# A two-helix minibinder against L-2,4-diaminobutyric acid acetyltransferase

The starting design is a 69-residue minibinder whose two helices lie against L-2,4-diaminobutyric acid acetyltransferase from Sphingomonadaceae. Every structure here is computed, and every verdict on binding comes from a prediction of the interface, not from an experiment.

Target sequence: MPDFSFRNPVAEDAQAIHDLIAACPPLDTNSLYCNLLQCTHFAETCVLAERDGEISGWISGYRLVHDPEAMFVWQVAVHERARGQGLGVAMLNALFQFPAVFDAVRLVTTVTPSNRGSRKMFANFARQQGLDLEIRPCFDRERHLGGAHESEELISIGPLDTASLTF

Starting binder: SEKEKIIEEAKKEAKERIKELRRFYREKIKNSGEGESYKYAKQFLEERKEIIKAVKEKARKELEELDKQ

Predicted starting complex, target first:
């Protein structure tokens, strides 16, 4: 991925990350304070992509408290000017090389059915790594999301321990 | 079938060897500075790749021997 660099965030990045997410409809925005917590307490499991001194991409996430072998990917934001270059997959590749993430066994995330861009990105990541991808119901529009927010499906990719054991 | 058994044993071997490797590198990183931690994370990923390659090659040979029978 030419010209992009990848790193964990620091507290000073929170405003720029907040602005990036706001510039990426239809992503749900978070409070600035939420982004600040991601850039401090969860910094080691998040990744920023930069080019020419500007933030071009962001992935937030954390290891599941009750299943720490699973790495949960929360949000993926790619600035409009950086789209179509495979940056989402490149950020995932960088994220899974970080010391706090390298030993995860599964990637888990939730995506709405209408979010075809994110669904394609995760499918591409799995395919390039030779990994299984499963989809199942997770959060229900009516039961969990108040009737207005589209249901979220769980995507599970892995196990990462046996990648490329196909014959 | 015997083919399925060979494949399942290969997956089990890879999983167990990678679990041991993961434990080893977690300890290394726990006791390390930031730059060393990134180095060890990369080393884990490379060694995992080598384990998978070795287990896959062993299974491939066993499957070939089975096909000759």
């Amino acid at each position: 991925m030419p010209d992009f660099s990848f790193r964990n965030p620091v507290a000073e990045d929170a405003q720029a990350i907040h602005d990036l997410i706001a510039a990426c409809p239809p992503l749900d925005t978070n409070s600035l304070y939420c982004n600040l917590l991601q850039c401090t307490h969860f910094a080691e499991t998040c990744v920023l992509a930069e080019r020419d001194g500007e933030i071009s991409g962001w992935i937030s996430g954390y290891r599941l408290v009750h299943d720490p072998e699973a790495m949960f990917v929360w949000q993926v934001a790619v600035h409009e000017r950086a789209r179509g270059q495979g940056l989402g997959v490149a950020m995932l590749n960088a994220l899974f090389q970080f010391p706090a993430v390298f030993d995860a066994v599964r990637l888990v995330t939730t995506v709405t059915p209408s979010n075809r861009g994110s669904r394609k990105m995760f499918a591409n990541f799995a395919r390039q790594q030779g990994l299984d991808l499963e989809i199942r119901p997770c959060f229900d529009r009516e039961r969990h999301l108040g009737g207005a927010h589209e249901s979220e499906e769980l995507i599970s990719i892995g196990p990462l321990d046996t990648a490329s054991l196909t014959f | 079938s015997e083919k399925e058994k060979i494949i399942e044993e290969a997956k089990k071997e890879a999983k167990e060897r990678i679990k041991e490797l993961r434990r080893f590198y977690r300890e290394k990183i726990k006791n390390s500075g930031e730059g060393e931690s990134y180095k060890y994370a990369k080393q884990f990923l490379e060694e995992r790749k080598e384990i998978i390659k070795a287990v896959k090659e062993k299974a491939r040979k066993e499957l070939e021997e089975l096909d000759k029978q």

The binder mainly covers two stretches of the target. In the first, Phe102 is surrounded by the binder's Tyr25, Ile29, Ala41 and Phe44, while Asp103 forms a salt bridge with the binder's Arg26. In the second, the C-terminal tail, Asp161 pairs with the binder's Arg22, and Leu165 and Phe167 meet mostly nonpolar side chains from both helices.

Each step mutates the parent, meaning the best design so far. Mutations come in pairs, so their separate effects are usually uncertain.

## The target's aromatic rings and neighboring aspartates

Step 1 changes Ile7 to Val and Phe44 to Trp, and the predicted effect on binding is detrimental. In the parent, Ile7 on helix 1 rests against the target's Phe167, and Phe44 on helix 2 against its Phe102. The variant cannot be placed reliably. Valine may reach too little, or tryptophan may need too much room.

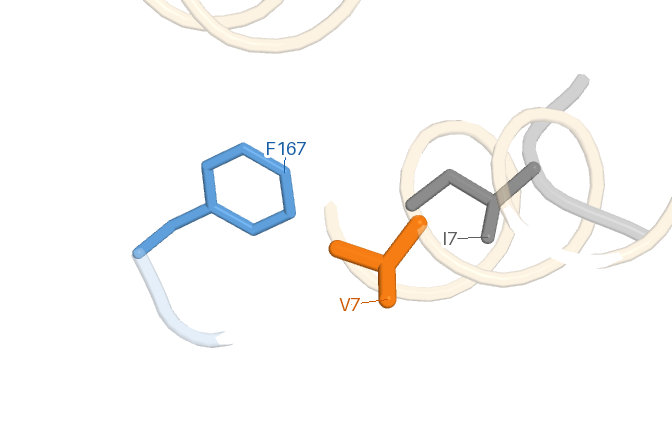
Ile7 to Val beside the target's Phe167, with the old side chain gray, the new one orange and target residues blue. Throughout, dashed lines are the polar contacts of just the one model drawn; the description keeps to bonds found in a majority of the models.

After step 2, Arg22 to Lys and Ile52 to Leu, the binder is predicted to bind tighter. Lys22 keeps arginine's contact with the target's Asp103 and its salt bridge to Asp161, and adds a hydrogen bond to the Asp103 backbone. Leu52 retains the target's Leu165 and also reaches Thr162. The binder's Arg26 stops packing against Asp103 but escapes the like charge of the target's Arg63. These modest changes of shape plausibly refine the fit, and the variant becomes the parent.

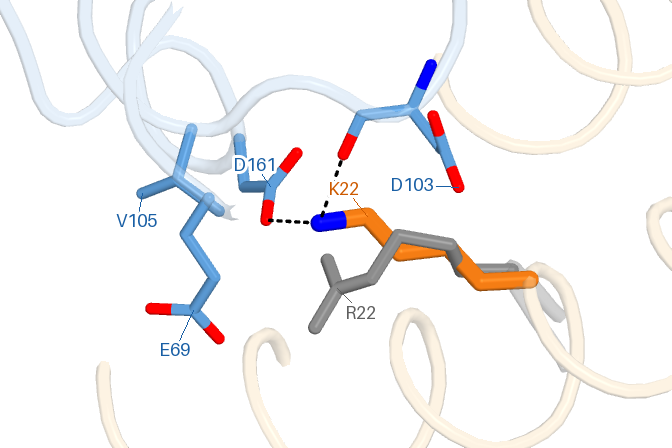
Arg22 to Lys, with the target's Asp103, Val105 and Asp161.

When introduced in step 3, Ala14 to Gly and Ala41 to Met severely impair predicted binding. Ala14 only grazes the target's Leu165, whereas Ala41 sits against its Phe102. No dependable complex emerges. Glycine could loosen helix 1, and methionine could crowd a space that suits a methyl group.

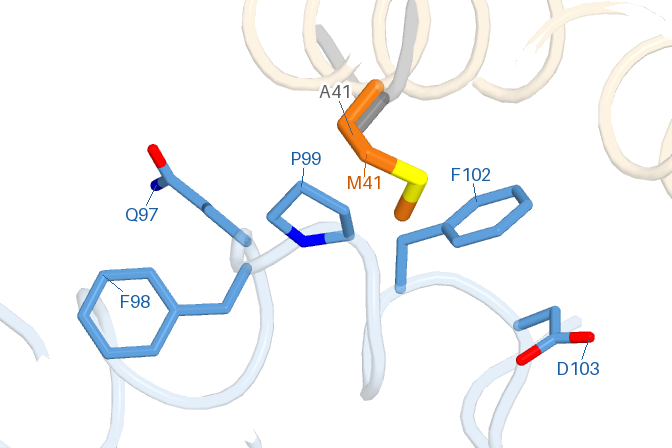
Ala41 to Met, overlaid on the parent's pose near the target's Pro99 and Phe102.

## Along the target's tail

Introduced in step 4, Ile7 to Met and Ile18 to Arg are a major setback for predicted binding. The isoleucines touch the target's Phe167 and Asp161, respectively. Arginine beside an aspartate looks attractive, but the binder's Lys22 already pairs with Asp161, so another positive charge may add little while sacrificing nonpolar packing. The variant's placement is too uncertain to test this idea.

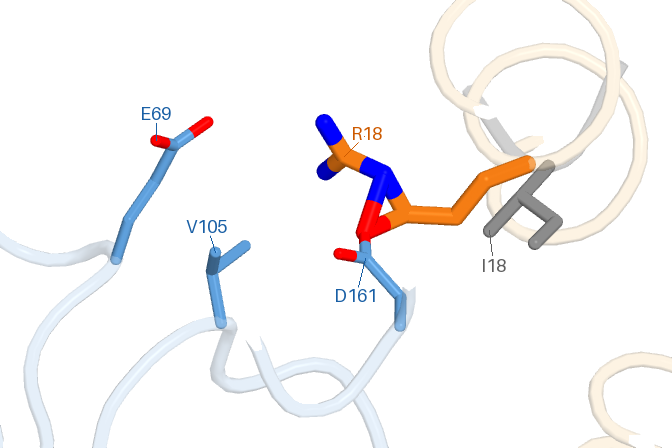
Ile18 to Arg, with the target's Glu69, Val105 and Asp161.

With Ala14 to Leu and Val55 to Trp in place in step 5, the target is predicted to be engaged far worse than by the parent. Both original residues lie at the fringe of the target's Leu165, and enlarging them yields no credible binding arrangement. A light contact need not mean that there is a cavity to fill.

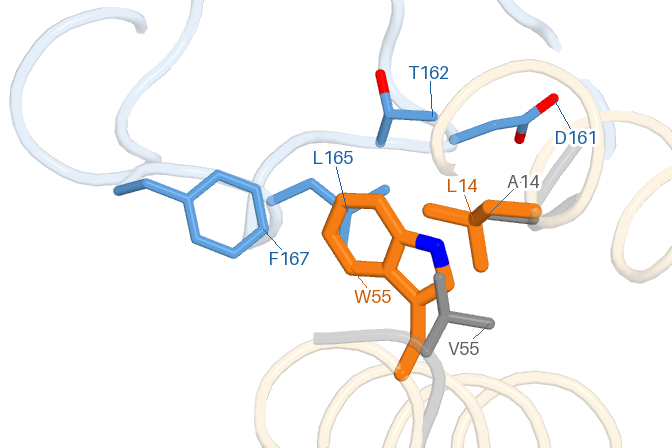
Ala14 to Leu and Val55 to Trp, overlaid on the parent's pose near the target's Leu165 and Phe167.

## Around Asp103, Asp161 and Pro99

Given Lys22 to Tyr and Ser37 to Ala in step 6, the binder is expected to bind much worse. Lys22 links the target's Asp103 and Asp161, while Ser37 touches its Pro99. The modelled complex becomes unreliable. Tyrosine cannot form lysine's salt bridge, which seems a greater loss than the serine hydroxyl.

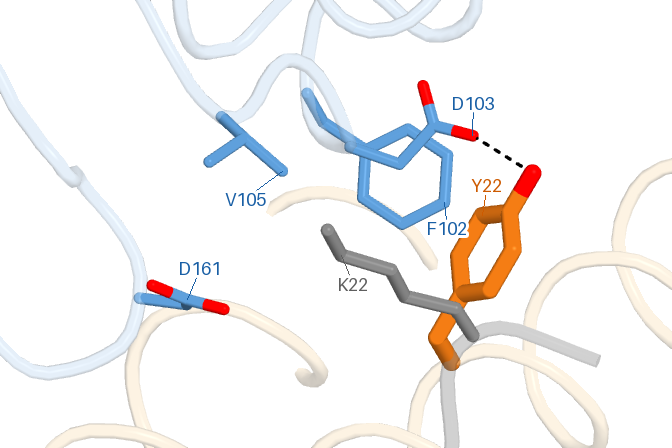
Lys22 to Tyr, with the target's Asp103 and Asp161.

Step 7 pairs Lys22 to Tyr with Tyr25 to Phe, and the predicted effect is strongly detrimental. Phenylalanine preserves the ring that Tyr25 sets against the target's Phe102, yet the binder again finds no clear position. Tyr22, common to both variants, is the likelier cause, though it is never tested alone.

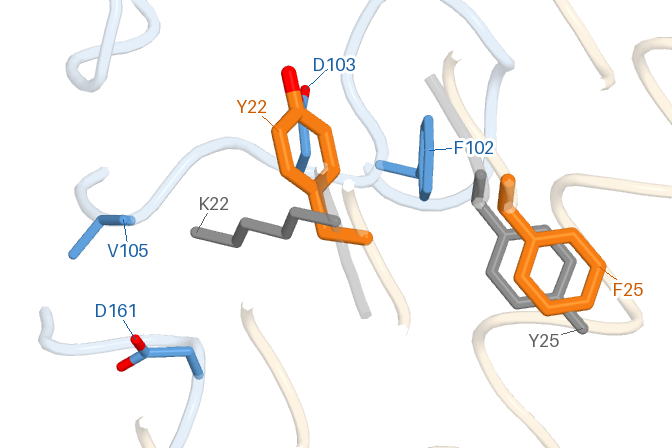
Lys22 to Tyr and Tyr25 to Phe, with the target's Phe102, Asp103 and Asp161.

After step 8, Arg48 to Lys and Leu63 to Met, the binder is expected to bind about as before. On helix 2, Arg48 packs against the target's Asp161 and forms a salt bridge with it; lysine instead donates a hydrogen bond to the backbone of Leu160. Met63 meets the target's Phe167 as leucine does. One polar contact apparently substitutes for another, and the parent is kept.

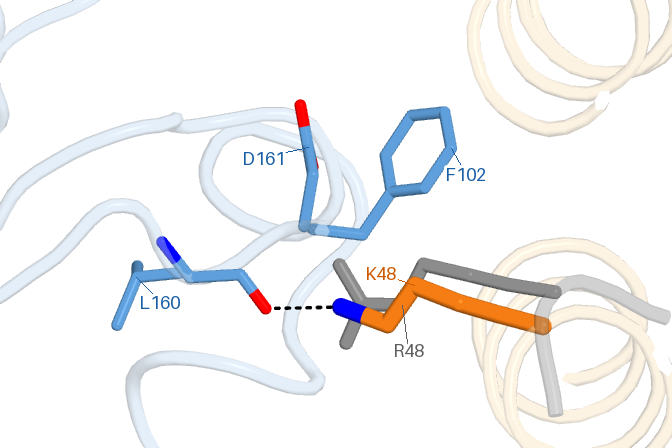
Arg48 to Lys, with the target's Leu160 and Asp161.

When introduced in step 9, Tyr38 to Glu and Phe44 to Ile sharply impair predicted binding. Tyr38 hydrogen-bonds to the target's Asn8 and lies against its Phe98 and Pro99, while Phe44 meets Phe102. The variant has no trustworthy geometry to inspect. A charge beside nonpolar residues, or the loss of ring-to-ring packing at 44, could be responsible.

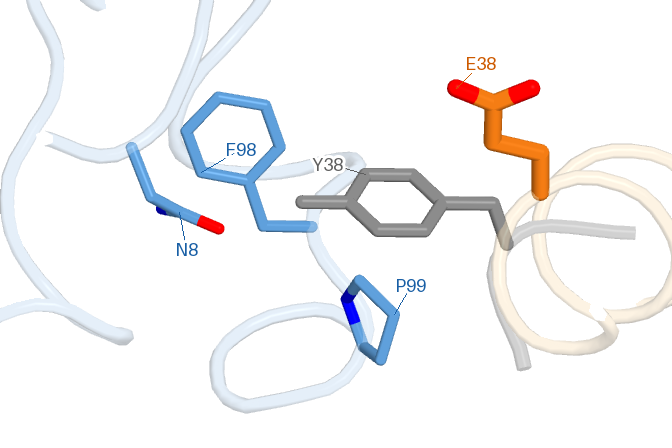
Tyr38 to Glu, overlaid on the parent's pose with the target's Asn8, Phe98 and Pro99.

Introduced in step 10, Tyr38 to Gln and Leu45 to Val are an improvement for predicted binding. Gln38 gives up tyrosine's contacts and hydrogen-bonds to the backbone of the target's Gln97; its amide can donate to a carbonyl, which charged glutamate cannot. Val45 still touches Gln97. Elsewhere, the binder's Lys11, Lys15 and Arg26 gain packing on the target's Leu165, Thr162 and Asp103, respectively, while Lys56 loses its backbone hydrogen bond to Thr166. The binder may be settling differently as a whole. Both mutations are carried forward.

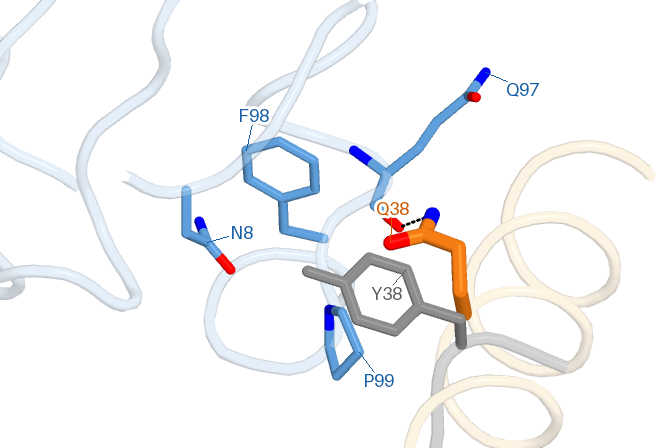
Tyr38 to Gln, with the target's Asn8, Gln97, Phe98 and Pro99.

## Between Phe102 and the tail

With Phe44 to Leu and Arg48 to Tyr in place in step 11, predicted engagement is far worse than with the parent. Phe44 contacts the target's Phe102, and Arg48 now lies against its Leu160. The variant's orientation is unresolved. Leucine lacks a flat aromatic face, and tyrosine lacks the charge and flexibility that arginine and lysine share.

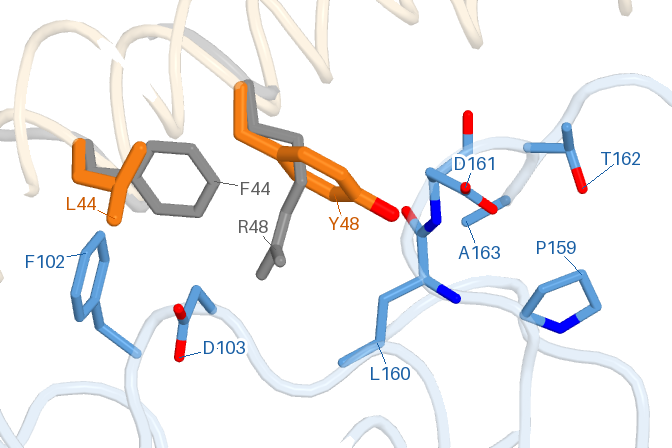
Phe44 to Leu and Arg48 to Tyr, overlaid on the parent's pose near the target's Phe102, Leu160 and Asp161.

Given Lys11 to Tyr and Ala59 to Ile in step 12, the binder is predicted to bind worse. Tyr11 keeps the target's Leu165 but loses Thr162, and Ile59 still meets its Phe167. The binder's Leu52 loses the target's Ala163 and Leu165, and Lys56 loses its hydrogen bond to the Ser164 backbone. The added bulk may be nudging the tail away from helix 2.

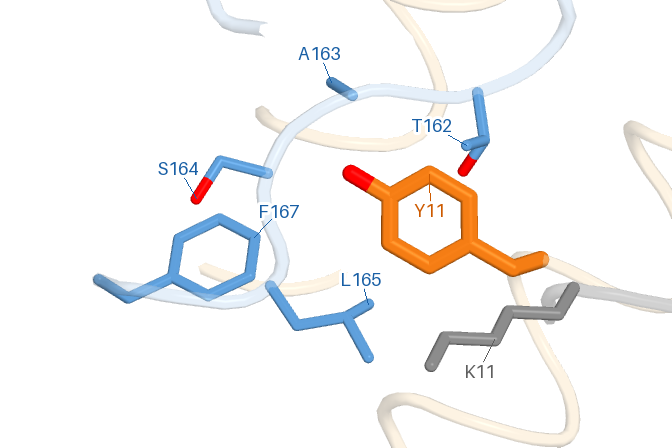
Lys11 to Tyr, with the target's Thr162, Ser164 and Leu165.

In step 13, the predicted effect of Arg26 to Asn and Phe44 to Leu is heavily detrimental, and the model settles on no convincing complex. Short, neutral asparagine cannot reproduce Arg26's salt bridge to the target's Asp103. Leucine again replaces the ring beside the target's Phe102, so either loss could matter.

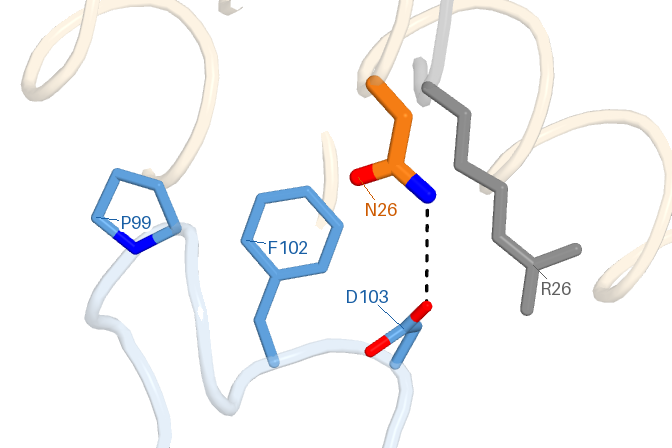
Arg26 to Asn, with the target's Pro99, Phe102 and Asp103.

After step 14, Ile7 to Tyr and Ala41 to Phe, the binder is expected to bind far more loosely. Ile7 meets the target's Phe167, and Ala41 nestles against its Pro99 and Phe102. The variant cannot be positioned with any certainty. As with methionine in step 3, crowding at 41 is a reasonable suspicion.

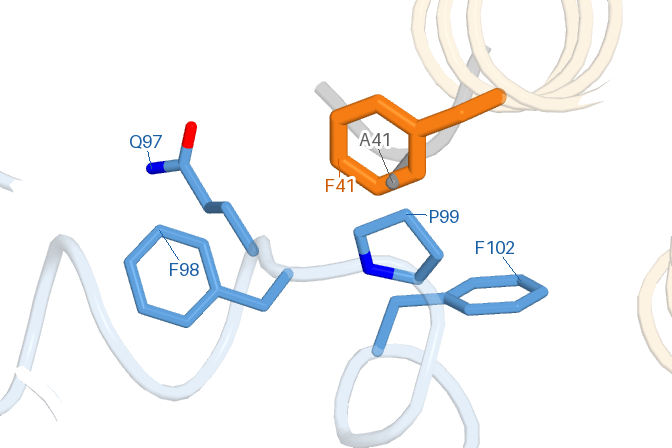
Ala41 to Phe, with the target's Gln97, Pro99 and Phe102.

## Gln97, Phe167 and the surface between them

When introduced in step 15, Lys42 to Gln and Arg60 to Glu improve predicted binding. Gln42 touches the target's Gln97 as lysine does, and Glu60 lies against its Phe167, which arginine only brushes. The binder's Arg48 trades packing on the target's Leu160 for a renewed salt bridge to Asp161. These gains may help, though the contacts do not show whether the lower positive charge matters. This variant is the new parent.

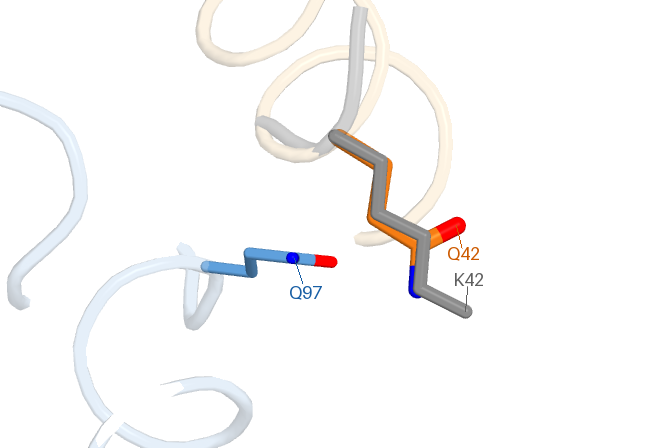
Lys42 to Gln beside the target's Gln97.

Introduced in step 16, Val45 to Ala and Ala59 to Phe are about neutral for predicted binding. Ala45 still touches the target's Gln97, and Phe59 its Phe167, which also picks up the binder's Ala10. Position 59 can evidently hold a large residue, so size there alone is unlikely to explain step 12. The parent stays.

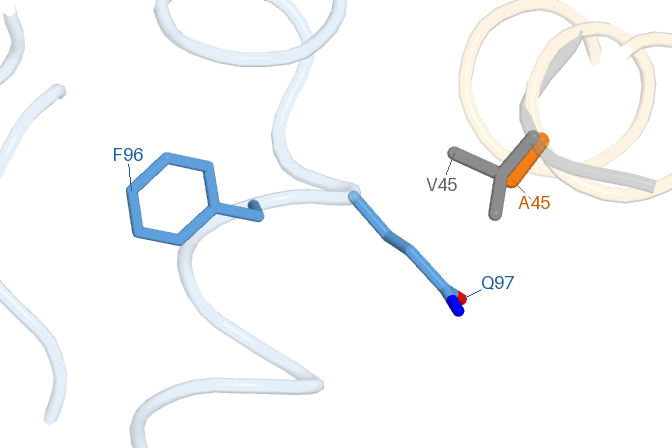
Val45 to Ala, with the target's Phe96 and Gln97.

With Lys22 to Ser and Arg26 to Tyr in place in step 17, the target is predicted to be engaged much worse than by the parent. Lys22 bridges to the target's Asp161, while Arg26 bridges to its Asp103 and leans on Phe102. Both replacements are uncharged, which may explain why no well-defined complex appears.

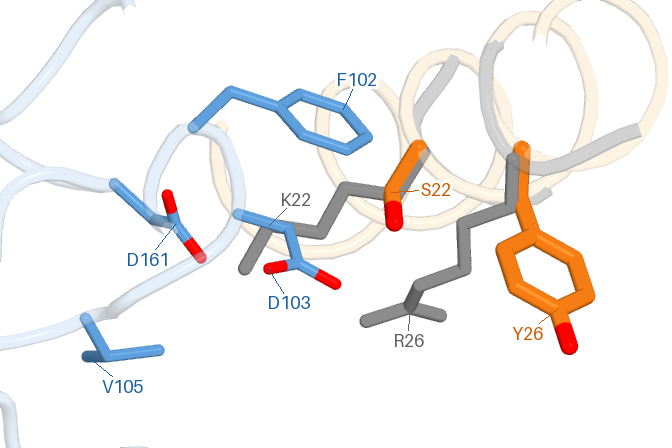
Lys22 to Ser and Arg26 to Tyr, overlaid on the parent's pose near the target's Asp103 and Asp161.

Given Ile7 to Lys and Lys15 to Arg in step 18, the binder is expected to bind much as the parent does. Lys7 still lies against the target's Phe167, presumably through its methylene groups, and the binder's Ala10 joins it. Arg15 only skims the target's Asp161 and Thr162, where lysine packs against Thr162. Position 7 thus need not be isoleucine, but the parent is retained.

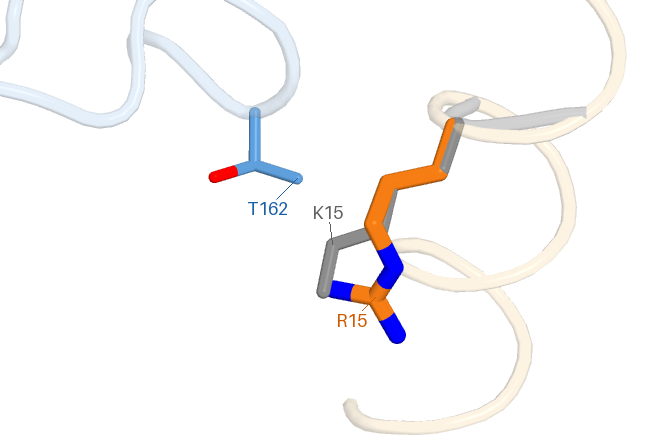
Lys15 to Arg beside the target's Thr162.

## What the target asks of a binder

The best design is the one from step 15, with a confidently modelled interface and far better predicted binding than the start. It carries Arg22 to Lys, Ile52 to Leu, Tyr38 to Gln, Leu45 to Val, Lys42 to Gln and Arg60 to Glu.

Final binder: SEKEKIIEEAKKEAKERIKELKRFYREKIKNSGEGESQKYAQQFVEERKEILKAVKEKAEKELEELDKQ

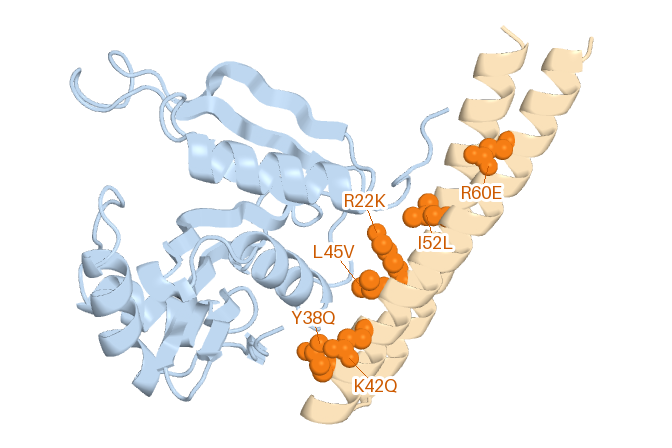
The final complex, with the target pale blue, the binder pale orange and side chains that differ from the start as orange spheres.

The predictions favor surrounding the target's Phe102 with the binder's Tyr25, Ile29, a small Ala41 and Phe44. They favor long, positive side chains facing the target's Asp103 and Asp161, namely Lys22, Arg26 and either arginine or lysine at 48. Near the target's Gln97, they favor a neutral hydrogen-bond donor at binder position 38, with Gln42 and a small nonpolar residue at 45.

Along the target's tail, the favored binder packs Lys11, Ile18 and Leu52 against the stretch from Asp161 to Leu165, while Lys56 hydrogen-bonds to the Ser164 backbone. Binder positions 7, 59 and 63, around the target's Phe167, accept some variation, and Glu60 adds contact there.

The predictions argue against removing the charge at binder positions 22 or 26, replacing Phe44, enlarging Ala41, or adding bulk at 11, 14 and 55 beside the target's Leu165. Each warning rests on paired mutations, so those that recur with different partners deserve the most weight.